Binder variants against bovine tubulin-folding cofactor B

The target is tubulin-folding cofactor B from Bos taurus.

Target sequence: MEVTGLSAPTVNVFISSSLNSFRSQKRYSRSLTVAEFKCKLQLVVGSPASCMELELYGPDDKFCCKLDQDDALLGSYPVDDGCRIHVIDHSGARLGEYEDISKVEKYEISQEAYEQRQDSIRSFLKRNKLGRFNEEERAQQEAENSQRLIEEEAQASTIPVGSRCEVRTPGQPPRRGTVMYVGLTDFKPGYWIGIRYDEPLGKNDGSVNGKRYFECQAKYGAFVKPSVVTVGDFPEEDYGLDEM

Starting minibinder sequence: GPRNYIDVNKDPIMRKLIELLKDEYRFLKRQYPGLAPLQRMAVIQREFGLEDYDFEVADEEDSLEIRMYEKLR

Computed backbone of the complex, before any changes:
């Protein structure tokens, strides 16, 4: 693309910093020198202009170049709307240094209003189970899920493929079949037992969502949790007349 | 390269949280005028335990916009 007659006088870019993972969107004149631009970036990122190294990333977030010529104009670089200017801070500041605001100059304001706003935000976060202050509840849930998986694995390990079995689910009569699959599946988490029932009491043919786990007649296959399967002496029932 | 985040800005709960965080941001801007915008967001993130989120901030003379993105684990 030729640049003549098409460049806007300003560019809308994202600003990021080596000191955090945030971005700020700001509009700047293409007529700023890089030195002037660094002074304006200090107002956004807080890093001293003299300690900055600037990198340009395209809208696709791929590195493009460094803005290393202090006397050059910002517009002389391939900076367009949606690009990102990354500020590398060489001052020796550490991540999280500005999180302790007790060391920052402040103006007098009502302490009561400050505390009330803080309590409102914390209450909202607690009520909606957001943020790391819910870490105890999340850790408990993760532990419960891990324990459930351990229990399912242990149960599944007692169920050999090829075994005769009986499946008992609430509200259903016991159903006999043969274990055809034991393991994890793509359609739902946890361990599953693939059963070929002796009668057309199942839901599938051994496949689910296009993935084959075992083979059987349509409506004879089902997947159940290990906890409802009992392995044992469950011979196939005779439905027809015996021939003499 | 692509960002490894979930955009949560259309979630009504997150939109309400964003409005609360904007009020806090405006407070920090007034109370601690020496803080830059990205420093204000760092304070907010730590103060409320929001390290699982990243933010985009547009801090202009007459407007403030904050967008949130949930980090993938």
């Amino acid at each position: 693309m030729e640049v003549t007659g098409l460049s806007a006088p300003t560019v809308n870019v994202f600003i990021s910093s080596s000191l955090n993972s945030f971005r700020s969107q700001k509009r700047y004149s293409r007529s700023l020198t890089v030195a002037e631009f660094k002074c304006k970036l200090q107002l956004v990122v807080g890093s001293p202009a003299s300690c900055m190294e600037l990198e340009l990333y395209g809208p696709d977030d791929k590195f493009c170049c460094k803005l290393d010529q202090d006397d050059a104009l910002l517009g002389s670089y391939p900076v367009d709307d949606g690009c990102r200017i990354h500020v590398i801070d060489h001052s020796g500041a550490r991540l999280g240094e500005y999180e302790d605001i007790s060391k920052v100059e402040k103006y007098e304001i009502s302490q009561e209003a400050y505390e009330q706003r803080q309590d409102s935000i914390r209450s909202f976060l607690k009520r909606n189970k957001l943020g790391r202050f819910n870490e105890e509840e999340r850790a408990q849930q993760e532990a419960e899920n891990s324990q459930r998986l351990i229990e399912e694995e242990a149960q599944a390990s007692t169920i050999p493929v090829g075994s005769r079995c009986e499946v008992r689910t609430p509200g259903q009569p016991p159903r006999r079949g043969t274990v055809m699959y034991v393991g994890l599946t793509d359609f739902k988490p946890g361990y599953w037992i693939g059963i070929r029932y002796d009668e057309p009491l199942g839901k599938n043919d051994g496949s689910v969502n296009g993935k084959r786990y075992f083979e059987c007649q349509a409506k004879y296959g089902a997947f159940v949790k290990p906890s409802v399967v009992t392995v044992g002496d469950f011979p196939e029932e005779d439905y027809g007349l015996d021939e003499m | 390269g692509p960002r490894n985040y979930i955009d949560v800005n259309k979630d009504p709960i997150m939109r309400k949280l964003i409005e609360l965080l904007k009020d806090e941001y405006r407070f920090l801007k007034r109370q601690y005028p020496g803080l830059a915008p990205l420093q204000r967001m760092a304070v907010i993130q730590r103060e409320f335990g929001l390290e699982d989120y990243d933010f985009e901030v547009a801090d202009e003379e007459d407007s403030l916009e904050i967008r949130m993105y949930e980090k993938l684990r």

All structures and outcomes here are computed predictions, plausible but untested by experiment.

With the changes Q39T, R46H and G49W, does the binder become less sticky toward the target?

Result: Yes, it is predicted to be less sticky. W49 adds contact with target R122 and F133, and T39 hydrogen-bonds to target V45. However, H46 gives up a salt bridge to target E99, and binder E24 loses its links to target R117 and Q118. These losses may outweigh the gains. The starting sequence remains the working design.

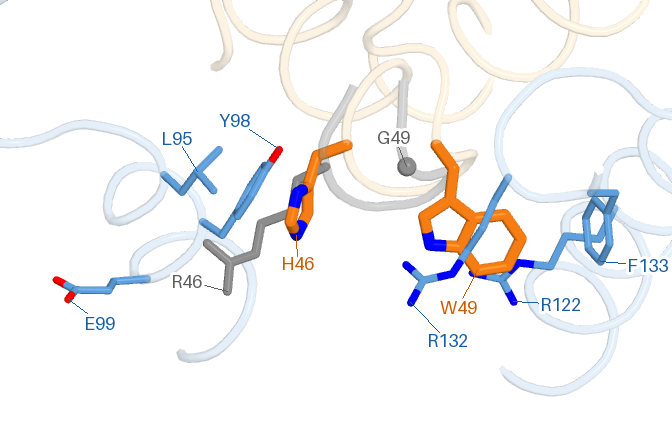
G49W and R46H near target Y98, E99, R122 and F133, with old side chains gray, new ones orange and target residues blue. The close-ups each come from a single predicted structure, whose polar contacts are dashed; the description keeps to bonds found in a majority of the models.

Do E51D, D54S and F55V compromise binding?

Result: Yes, predicted binding is compromised, and the changes are dropped. S54 loses the hydrogen bond to target S21. V55 keeps its backbone bond to target R23 and still meets F22, though valine probably covers that ring less well than phenylalanine. Binder position 51 has little contact to lose.

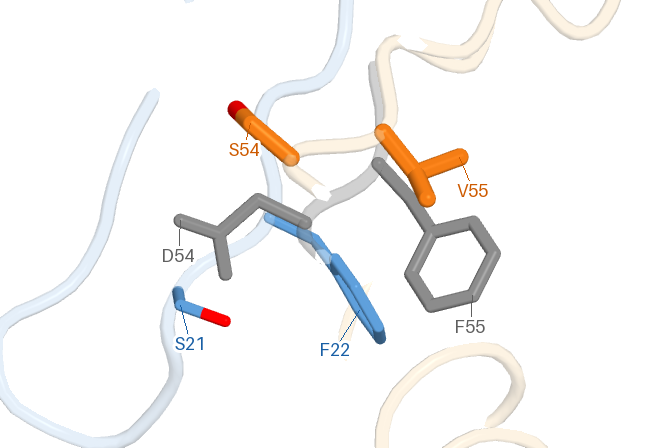
F55V and D54S beside target S21 and F22.

Is the variant with R3Y, I13V and L20F affinity-enhancing, affinity-reducing or affinity-neutral?

Result: Affinity-reducing, by prediction, so the working design stands. Y3 loses contact with target R23, V13 still rests against target F124 and N128, and F20 reaches target I121 as well as F124. These modest shifts do not clearly explain the decline.

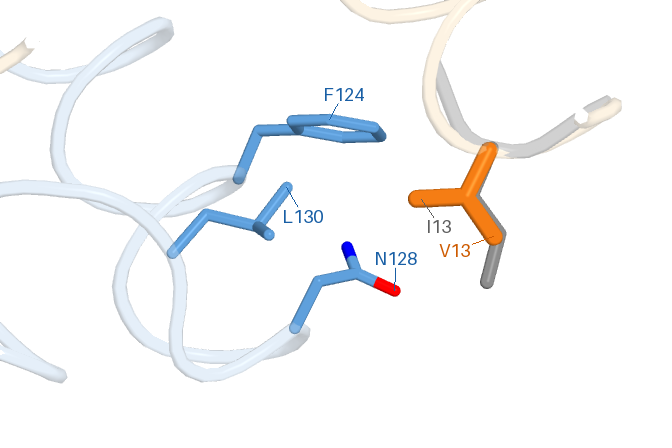
I13V with target F124, N128 and L130.

Do L20K, F27E and Q31E confer improved recognition of the target?

Result: No, predicted recognition is far worse, and the variant is discarded. In the working design, L20 touches target F124, F27 lies against target I109, Y114 and R117, and Q31 meets target K106 and I109. Adding charges along this helix face plausibly disrupts its packing, but the variant cannot be placed reliably enough to tell.

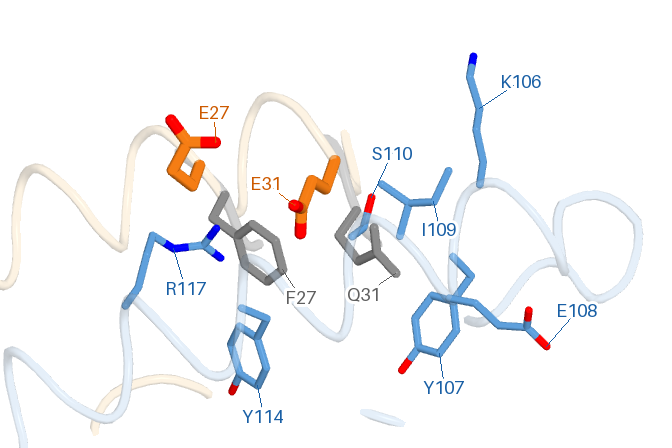
Q31E and F27E with target K106, I109, Y114 and R117.

With I13Q, Y32M and G49D, does the binder become less sticky?

Result: No, it is modelled as about equally sticky. Q13 gains a hydrogen bond to the backbone of target N128, M32 trades target I101 for V104, and D49 loses the backbone bond to target R132. Gains and losses seem to cancel, and the changes are not kept.

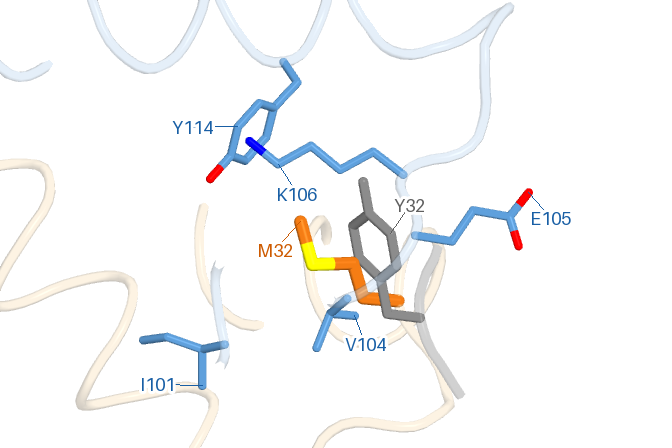
Y32M among target I101, V104 and K106.

Is binding compromised by Q31M, F48T and E56M?

Result: Yes, slightly, according to the prediction. Binder F48 nestles among target Q118, I121, R122 and L125, whereas the smaller T48 reaches only L125. M31 preserves the backbone bond to target Y107 and M56 leans on target R23, perhaps softening the loss. The working design is unchanged.

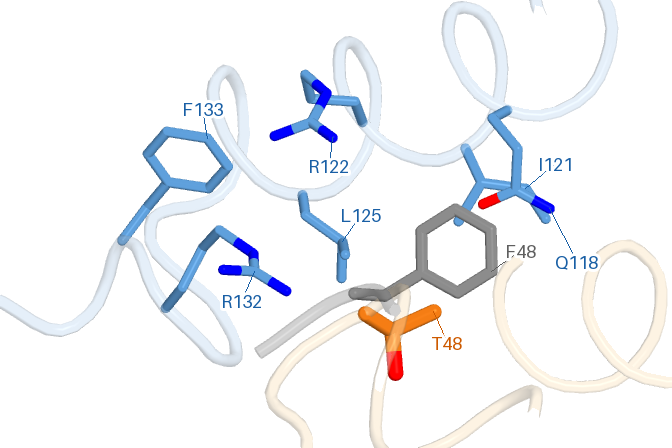
F48T with target Q118, I121, R122 and L125.

How would you categorise Q31E, L38M and D52E together: affinity-enhancing, affinity-reducing or affinity-neutral?

Result: Roughly affinity-neutral in the model, and not adopted. M38 extends to target I15, S16 and V45 while keeping its backbone bond to V44. Possibly offsetting this, E31 loses steady contact with the target, and E52 sits near the like charge of target E135.

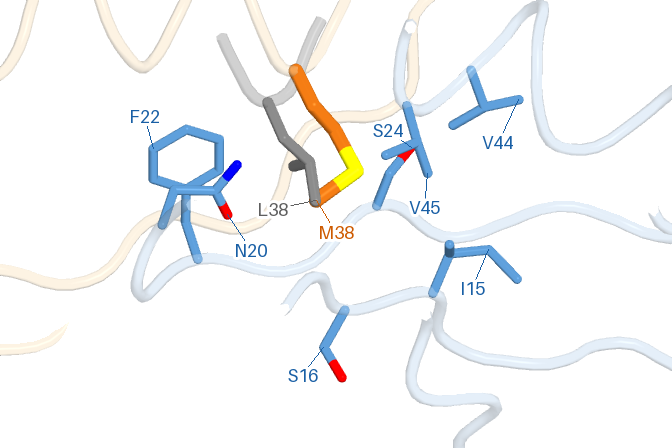
L38M among target I15, S16, F22, V44 and V45.

Does recognition improve with E47Q, E56N and V57T?

Result: No, it is predicted to worsen sharply, and the changes are dropped. Beforehand, binder E47 forms a salt bridge with target R122, E56 only grazes the target, and V57 pairs its backbone with target R23 and Q25. The variant has no dependable modelled placement, so contacts cannot identify the cause.

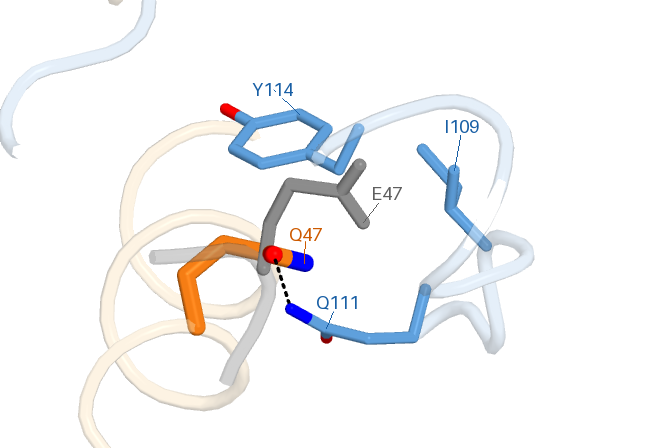
E47Q, with the old binder laid onto the new pose, near target I109, Q111 and Y114.

Do N4Y, Q31E and P37I make the binder less sticky?

Result: No, it is predicted to become stickier. Binder P37 simply rests on target V44, while I37 also reaches K26 and forms backbone hydrogen bonds with L43 and V44. Replacing proline frees a backbone NH, a plausible source of the gain, though the change is not tested alone. Y4 makes no lasting contact, and E31 retains only target I109. All three changes enter the working design.

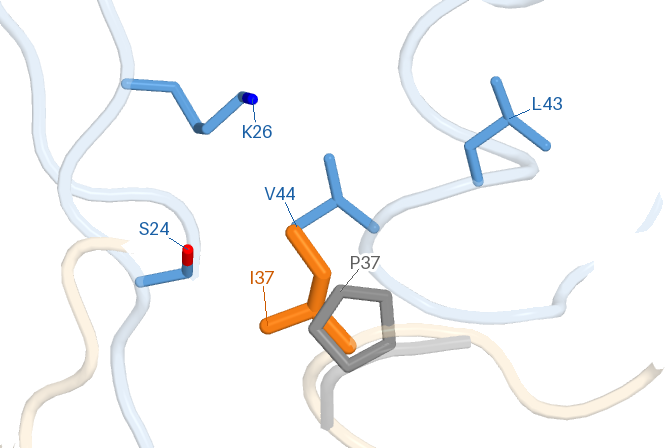
P37I beside target K26, L43 and V44.

Do L35I, F48Q and F55D compromise binding?

Result: Yes, predicted binding is severely compromised, so none is kept. In the working design, L35 touches target V104, F48 lies against the target helix bearing I121 and L125, and F55 meets target F22. Making both aromatic residues polar probably removes hydrophobic anchors, although the new arrangement is too uncertain to read.

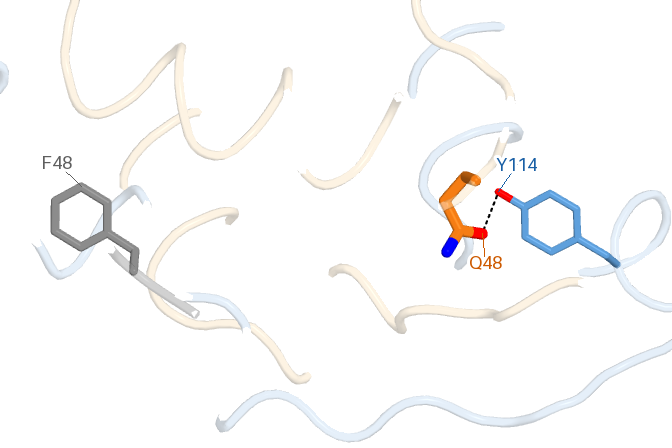
F48Q, with the old binder laid onto the new pose, near target Y114.

Is the pair L38F and E60D affinity-enhancing, affinity-reducing or affinity-neutral?

Result: Affinity-enhancing, as computed. F38 keeps leucine's contacts with target S16, F22, R23, S24 and V44 and adds S17, N20 and V45. Binder position 60 only brushes the target before and after, so fuller packing by the ring is the likelier explanation. Both changes join the working design.

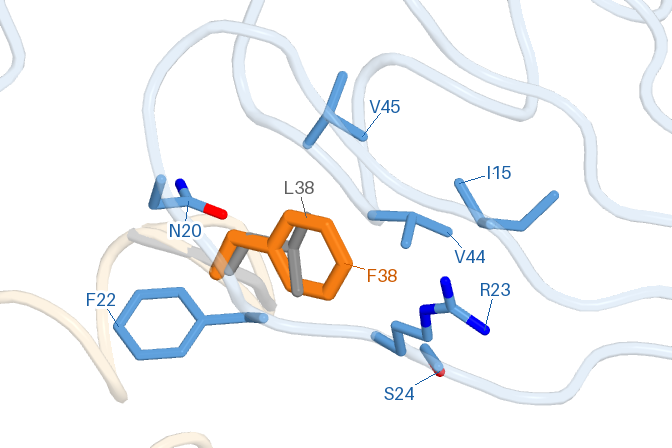
L38F among target N20, F22, S24, V44 and V45.

Do A42S, E47R and E70R confer improved recognition?

Result: No, predicted recognition is essentially unaffected. S42 adds hydrogen bonds to target G96 and E99. R47 gives up the salt bridge to target R122 but hydrogen-bonds to Y114, and R70 pairs with target E137. New polar contacts may do little more than repay the cost of displacing water. The working design stands.

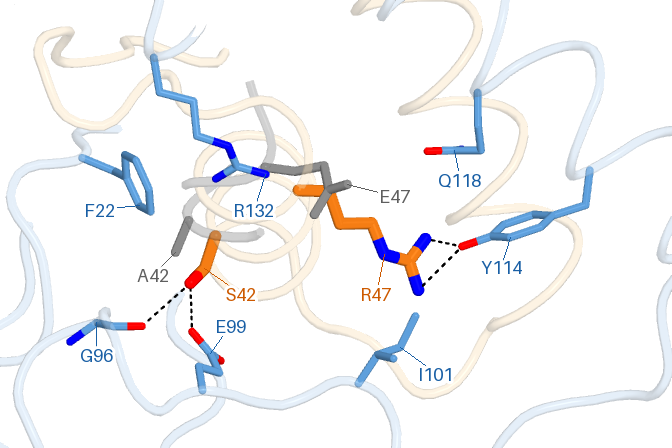
E47R and A42S with target F22, G96, E99 and Y114.

With L20K and A42S, does the binder become less sticky?

Result: No, it is expected to be about as sticky, and neither change is kept. S42 hydrogen-bonds to the backbone of target Y98. K20 still lies against target F124, presumably using its hydrocarbon stem. Since L20K and Q31E each appear in tolerated variants, F27E becomes the main suspect in the steep decline when all three are combined.

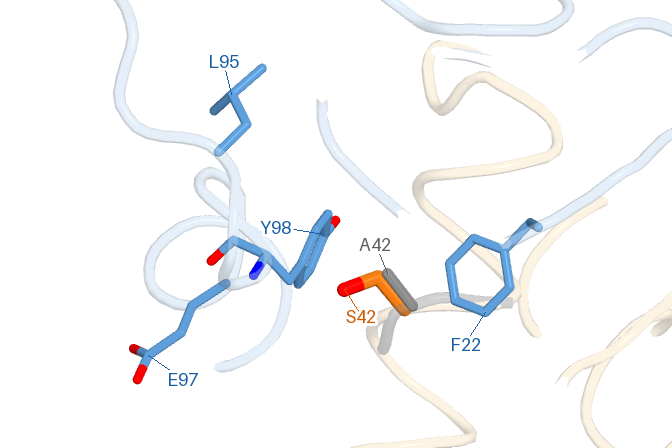
A42S beside target F22 and Y98.

Is binding compromised by E47R, D54T and E70R?

Result: It is not; predicted binding strengthens, and all three changes are kept. R47 again exchanges the salt bridge to target R122 for a hydrogen bond to Y114, while R70 has no stable partner. T54 keeps the hydrogen bond to target S21, adds one to its backbone and fits against it. Because E47R and E70R bring no gain alongside A42S, D54T is the likeliest contributor, though it is never tested alone.

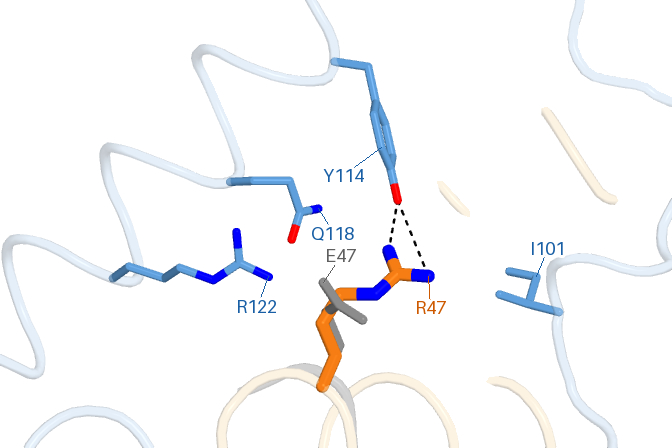
E47R with target Y114, Q118 and R122.

The best design overall carries N4Y, Q31E, P37I, L38F, E47R, D54T, E60D and E70R. It is predicted to bind far better than the starting design, with a confidently modelled interface.

Final sequence: GPRYYIDVNKDPIMRKLIELLKDEYRFLKREYPGLAIFQRMAVIQRRFGLEDYTFEVADDEDSLEIRMYRKLR

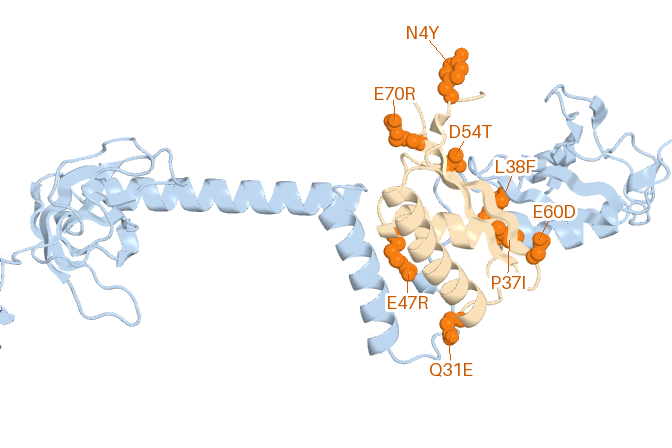
The final complex, with the target pale blue, the binder pale orange and side chains that differ from the start as orange spheres.

The predictions favor a binder that grips two regions of this target. Around target F22 and V44, they favor a large hydrophobic residue at binder position 38, with phenylalanine faring best among those tried, and a residue such as isoleucine at 37 whose backbone can donate a hydrogen bond. Next to these, they favor threonine at 54 against target S21, an aromatic ring at 55, and backbone pairing from binder 55 and 57 to target R23 and Q25.

Along the target's helical stretch from Y114 to L125, the predictions favor keeping binder F27 and F48, supported by nonpolar contact from positions 13, 17 and 20 and a salt bridge from E24 to target R117. Binder position 47 accepts either charge, and 31 tolerates glutamate. Although the evidence comes from combined changes, the predictions argue against small, polar or charged replacements at 27, 48 and 55, and against assuming that extra hydrogen bonds or salt bridges will be enough to help.